# Mutations in a nanobody designed against a bacterial polymer-forming cytoskeletal protein

Target sequence: MSMSPEEKKPVTETSLTKALSRLGQNLIIDGTISGSDDLELAGNFSGKIDLPLHDLSIQKTARVKAEIKAKNVFIHGELDGKLQAERVVIGETGRFSGELIASKVSIQNGARFKGQIKISKDYQP

Starting nanobody sequence: EVQLLESGGGEVQPGGSLRLSCAASGFTFSSSVMSWYRQAPGKQREWVSTITKGGTAFYAESVKGRFTISRDNAKNTLYLQMSSLRAEDTAVYYCAKSPDNDVYIGDEGGDFAYWGQGTLVTVKP

The site on this bacterial polymer-forming cytoskeletal protein comprised two strand segments, Lys104–Ile107 and Ile117–Ile119, and adjoining loop residues. Both chains are numbered sequentially, without antibody conventions, and residues below belong to the binder unless marked as the target's. All structures and binding effects were computed, and no nanobody was made or assayed.

Initially, CDR3 paired with the first strand through backbone hydrogen bonds from Val103 to target Ile107 and from Ile105 to target Val105. Ile105 and framework Trp47 rested against target Ile119. Each mutant was compared with its parent, the best design up to that point.

## Asparagine 101 to isoleucine, valine 103 to threonine, glycine 106 to proline

This mutant's predicted interaction was far weaker than the parent's, and it could not be placed reliably on the target. Proline may have distorted the backbone where Gly106 had hydrogen-bonded to target Lys121, although no mutation was tested alone.

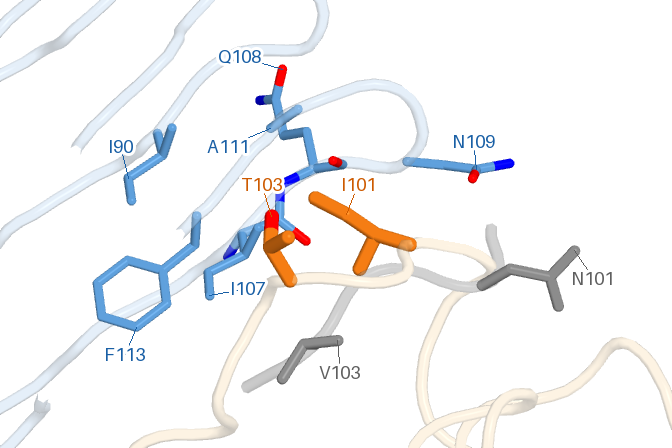
Ile101 and Thr103 overlaid on the parent's pose near target Ile107 and Asn109, with old side chains gray, new ones orange and target residues blue. In every panel, a dashed line is a polar contact in that particular model; the description keeps to bonds found in a majority of the models.

## Phenylalanine 29 to isoleucine, glycine 109 to alanine

With Ile29 and Ala109, the modelled hold on the target loosened greatly. Neither position made steady contact before or after, and new contacts elsewhere, including a salt bridge from Asp107 to target Lys121, left the loss unexplained.

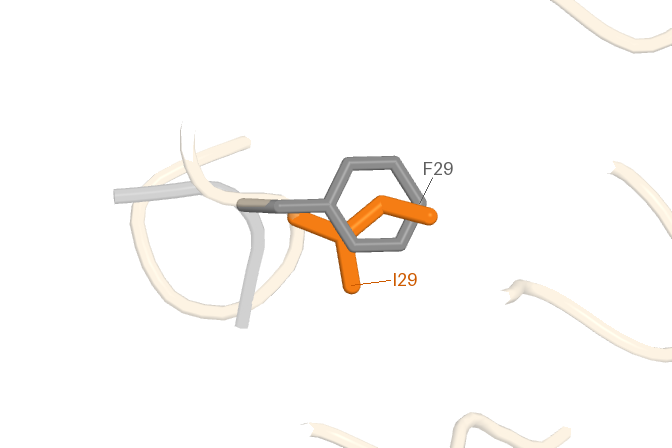
Phenylalanine 29 to isoleucine, with no target residue close enough to show.

## Lysine 53 to aspartate, asparagine 101 to histidine

Bearing Asp53 and His101, the nanobody was predicted to bind much less strongly. Position 53 stayed out of contact, while His101 packed against target Asn109, which asparagine had only grazed. Phe58 reached target Ile107 and Glu108 lost its salt bridge to target Lys104, a mixed exchange offering no clear cause.

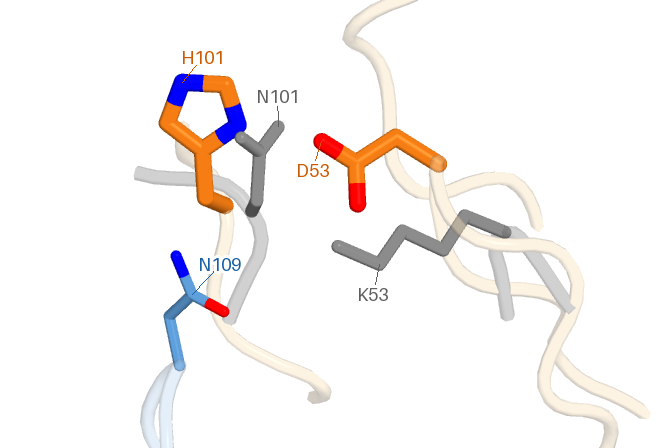
The Asp53 and His101 mutations, shown with target Asn109.

## Aspartate 100 to serine, isoleucine 105 to tryptophan

Applied to the parent, Ser100 and Trp105 strongly disfavored predicted binding. No dependable pose emerged. Asp100 had only brushed target Asn109, whereas Ile105 sat within the strand pairing, where an indole may have been too bulky.

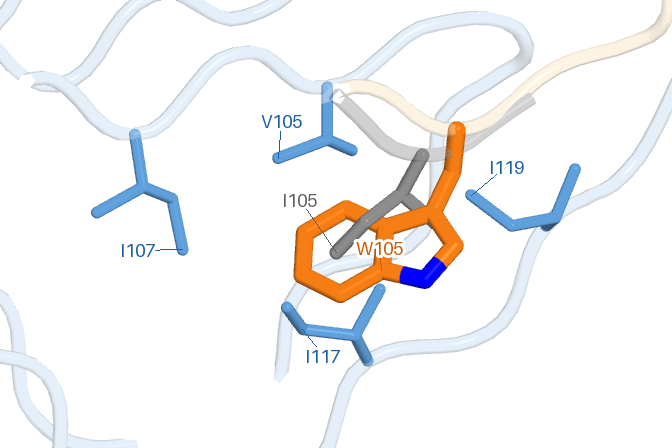
Isoleucine 105 to tryptophan among target Val105, Ile107, Ile117 and Ile119.

## Isoleucine 105 to tryptophan, glycine 106 to asparagine

Following these mutations, the nanobody was expected to bind far less tightly. Its placement was again uncertain, consistent with tryptophan fitting poorly beside target Ile119, although Asn106 may have contributed.

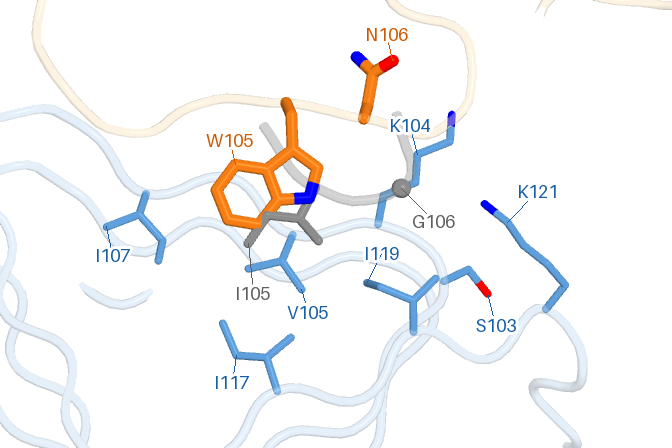
Trp105 and Asn106 overlaid on the parent's pose near target Val105, Ile119 and Lys121.

## Isoleucine 105 to glutamine, glycine 106 to valine

The computed interaction of this mutant fell far below the parent's, and no convincing complex formed. Glutamine would bring a polar amide to a hydrophobic surface, and branched valine could restrict backbone conformations open to glycine.

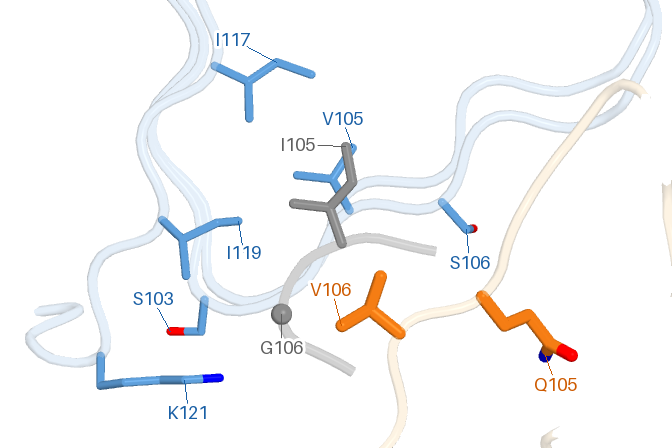
Gln105 and Val106 overlaid on the parent's pose near target Val105, Ile119 and Lys121.

## Aspartate 102 to glutamine, glycine 106 to aspartate

With Gln102 and Asp106, the predicted hold loosened. Gln102 preserved aspartate's packing against target Gln108 and its hydrogen bond to the backbone of target Asn109. Position 106 exchanged its backbone bond to target Lys121 for packing against target Lys104, which lost its salt bridge with Glu108. New contacts from Gln44 and Phe58 apparently did not compensate.

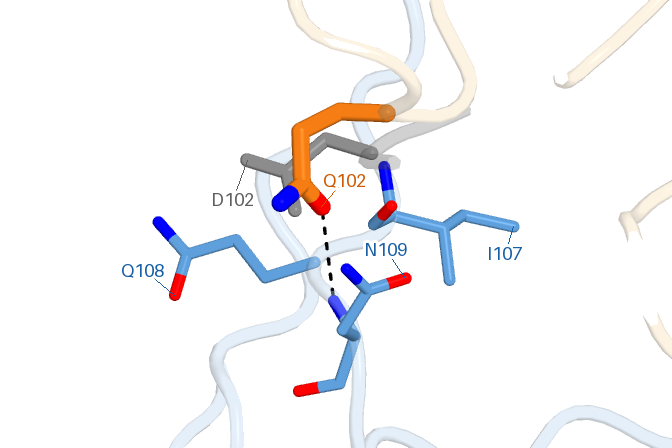
Aspartate 102 to glutamine beside target Ile107, Gln108 and Asn109.

## Asparagine 101 to glycine, glutamate 108 to aspartate

Bearing Gly101 and Asp108, the nanobody bound more strongly in the model and became the parent. Position 101 still only skimmed target Asn109, and the shorter Asp108 gave up the salt bridge to target Lys104. The contacts did not explain the gain; glycine perhaps eased strain in the loop.

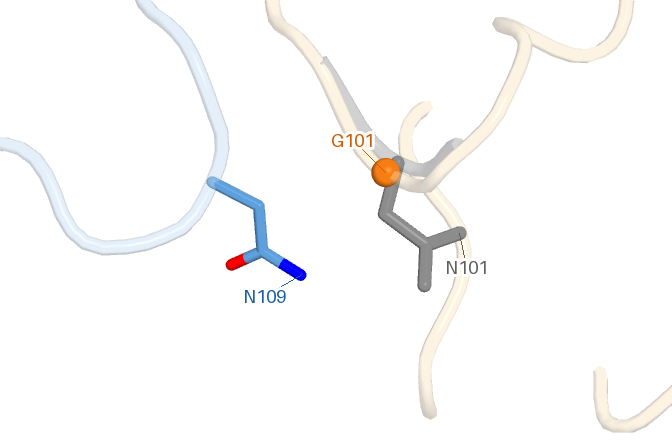
Asparagine 101 to glycine near target Asn109.

## Aspartate 102 to glutamine, glycine 106 to serine

Applied to the new parent, Gln102 and Ser106 disfavored computed binding. Gln102 stayed against target Gln108 but lost the bond to target Asn109, while Ser106 leaned on target Lys104 instead of bonding to target Lys121. These changes may have outweighed contacts gained by Trp47, Phe58 and Lys64.

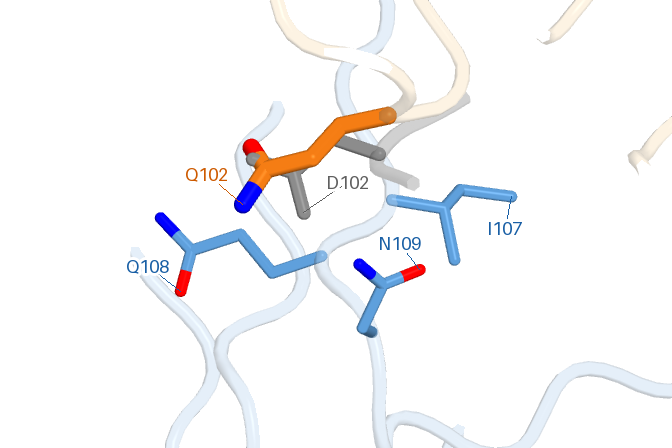
Aspartate 102 to glutamine, shown with target Ile107, Gln108 and Asn109.

## Glycine 101 to leucine, isoleucine 105 to glutamine

Following these mutations, much weaker binding was predicted, with no trustworthy pose. Leucine removed the flexibility at 101, and glutamine again seemed a poor partner for hydrophobic target Ile119.

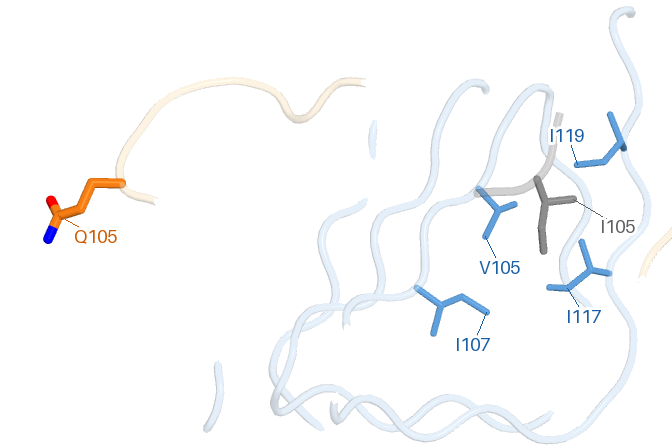
Gln105 overlaid on the parent's pose among target Val105, Ile107, Ile117 and Ile119.

## Tyrosine 104 to valine, glycine 106 to glutamine

This mutant's modelled interaction lost considerable strength against the parent's. Tyr104 had lain against target Ser106, whereas the smaller valine scarcely reached the strand. Gln106 contacted target Lys104 in place of target Lys121, and Asp102 lost its bond to target Asn109. Gains at Gln44 and Phe58 were apparently insufficient.

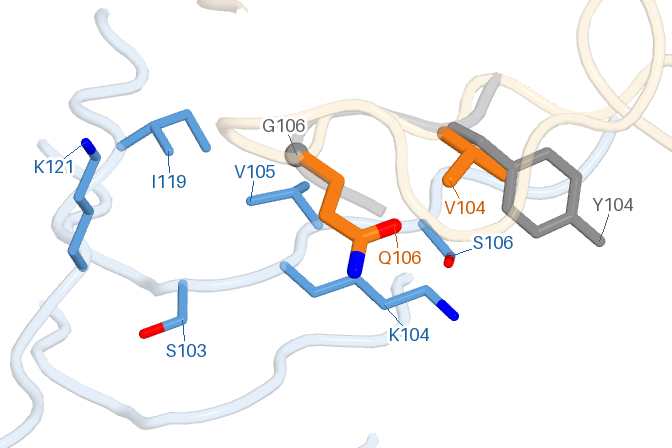
Val104 and Gln106 near target Lys104, Ser106 and Lys121.

## Aspartate 100 to asparagine, isoleucine 105 to leucine, glycine 106 to aspartate

With these three mutations, the computed hold loosened. The pose shifted, and Leu105 kept the strand pairing while extending its packing from target Ile119 to target Val105 and Ile117. However, positions 100 and 106 lost backbone bonds to target Asn109 and Lys121, respectively, so those mutations may have masked a useful leucine.

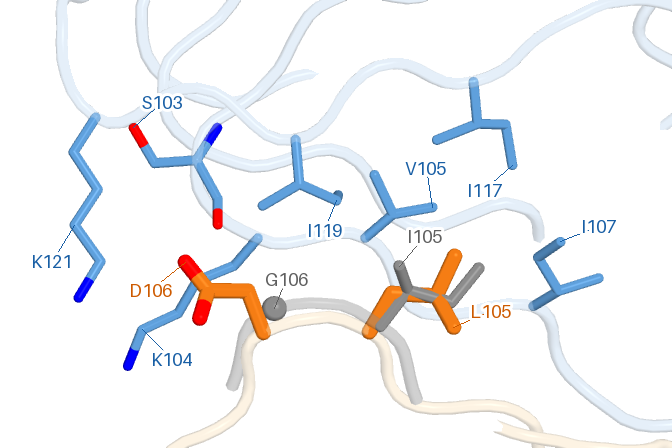
Leu105 and Asp106 near target Val105, Ile117, Ile119 and Lys121.

## Phenylalanine 58 to serine, tyrosine 104 to valine

Bearing Ser58 and Val104, the nanobody was expected to bind far less strongly, and its position was unresolved. Two aromatic rings had gone, one in CDR2 lightly touching target Ile117 and one against target Ser106, probably leaving less surface for packing.

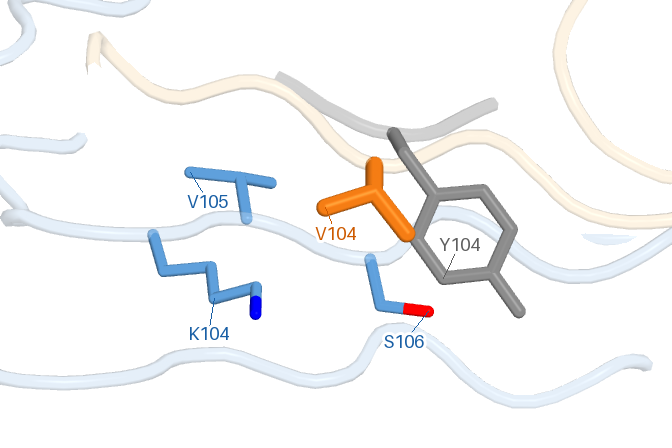
Tyrosine 104 to valine beside target Lys104, Val105 and Ser106.

## Aspartate 102 to asparagine, valine 103 to glutamate

Introduced into the parent, Asn102 and Glu103 heavily disfavored modelled binding. Both positions kept their contacts, leaving the cause unclear. Placing a charge beside hydrophobic target Ile107 may have been costly.

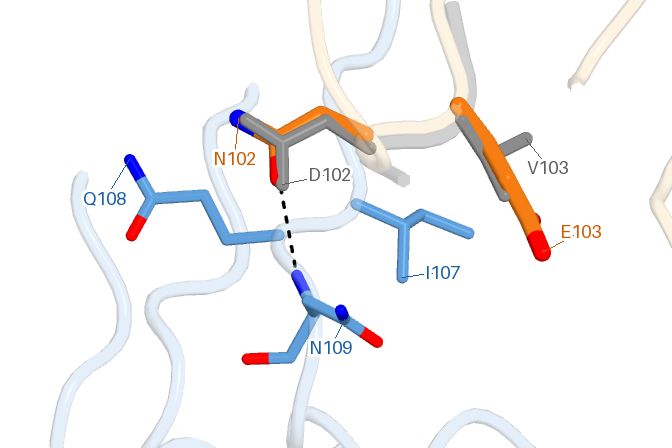
Asn102 and Glu103 beside target Ile107, Gln108 and Asn109.

## Aspartate 102 to glycine, isoleucine 105 to leucine, glycine 109 to alanine

Following these mutations, the nanobody was predicted to bind more tightly, and all three were carried forward. Leu105 again nestled against target Val105, Ile117 and Ile119, while Val103, Glu61 and Trp47 gained packing against target Ile107, Lys118 and Ile119, respectively. Ala109 just reached the first strand. Gly102 surrendered aspartate's contact with target Gln108 and bond to target Asn109, and Gly106 lost its bond to target Lys121. Broader hydrophobic packing plausibly outweighed these losses, although leucine's contribution was not isolated.

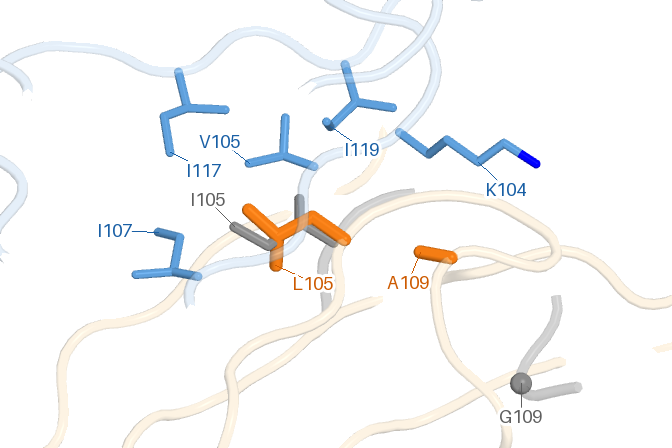
Leu105 and Ala109 with target Lys104, Val105, Ile117 and Ile119.

## Aspartate 100 to glycine, tyrosine 104 to histidine

This mutant's predicted interaction was much weaker than the new parent's. Position 100 lost its faint contacts. Tyr104 had both covered target Ser106 and hydrogen-bonded to target Gln108, whereas histidine only bonded to that serine, suggesting that the larger ring's reach mattered.

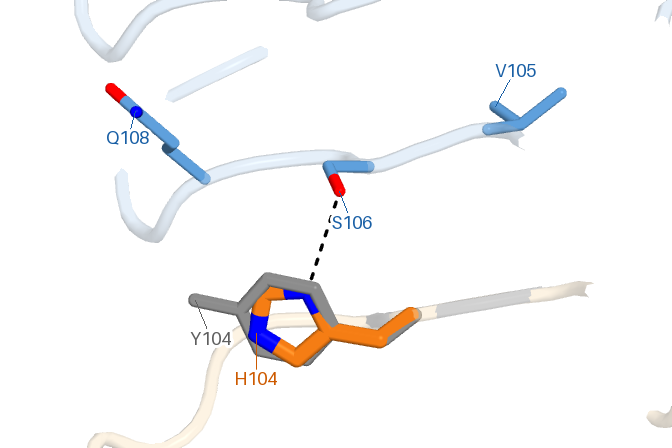
Tyrosine 104 to histidine beside target Val105, Ser106 and Gln108.

## Valine 103 to phenylalanine, aspartate 107 to tryptophan

With Phe103 and Trp107, the modelled hold loosened sharply, and no reliable pose remained. Tryptophan removed the carboxylate that paired with target Lys121, and phenylalanine may have crowded the strand pairing at target Ile107.

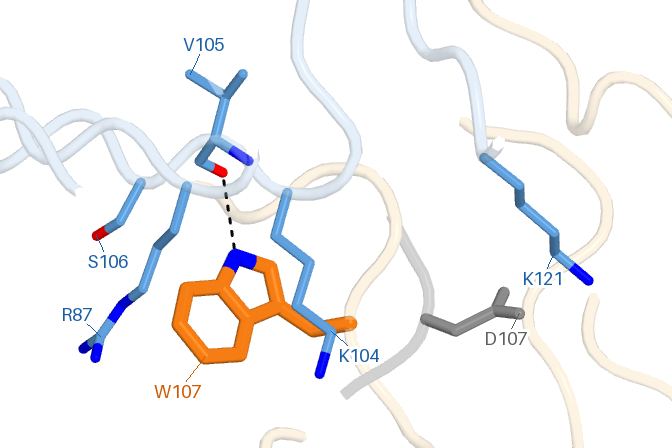
Aspartate 107 to tryptophan near target Arg87, Lys104 and Lys121.

## Phenylalanine 58 to tryptophan, glycine 110 to serine

Bearing Trp58 and Ser110, the nanobody was computed to bind more strongly, and both were retained. Trp58 kept the packing against target Ile117 with a larger ring, while Ser110 came into light contact with target Lys104. That lysine also gained packing from Asp108 and a salt bridge from Asp111, and framework Glu46 paired with target Lys121. Either the larger ring or the added charge pairing could have contributed.

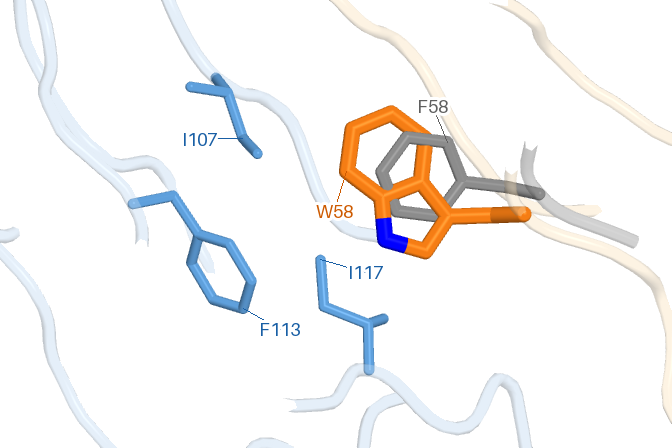
Phenylalanine 58 to tryptophan near target Ile107, Phe113 and Ile117.

## The final design and what the target favors

The best design overall had this sequence: EVQLLESGGGEVQPGGSLRLSCAASGFTFSSSVMSWYRQAPGKQREWVSTITKGGTAWYAESVKGRFTISRDNAKNTLYLQMSSLRAEDTAVYYCAKSPDGGVYLGDDASDFAYWGQGTLVTVKP

It carried Gly101, Gly102, Leu105, Asp108, Ala109 and Ser110 in CDR3 and Trp58 in CDR2. Its interface was modelled with confidence, and its predicted binding far exceeded that of the starting nanobody.

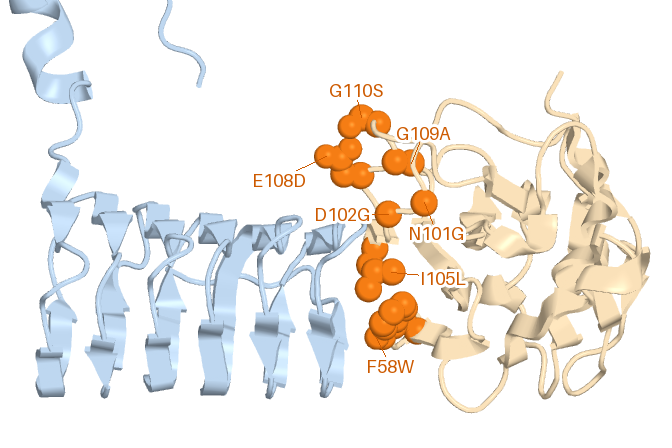
The final complex, with the target pale blue, the binder pale orange and side chains differing from the start as orange spheres.

The predictions favored a CDR3 whose backbone paired with target Ile107 and Val105 through positions 103 and 105. They favored compact, nonpolar valine at 103, tyrosine at 104 over target Ser106, and an aliphatic residue at 105, where leucine reached target Val105, Ile117 and Ile119. Aromatic residues at 47 and 58 covered the same two isoleucines. Around this core, acidic side chains met the target's lysines: Glu46 and Asp107 at target Lys121, and Asp108 and Asp111 at target Lys104.

The predictions disfavored mutants with tryptophan or glutamine at 105, polar, charged or bulky residues at 103, smaller residues at 104, large residues at 101, or any tested replacement of Gly106. Because mutations always came in groups, these preferences for individual positions remained inferences.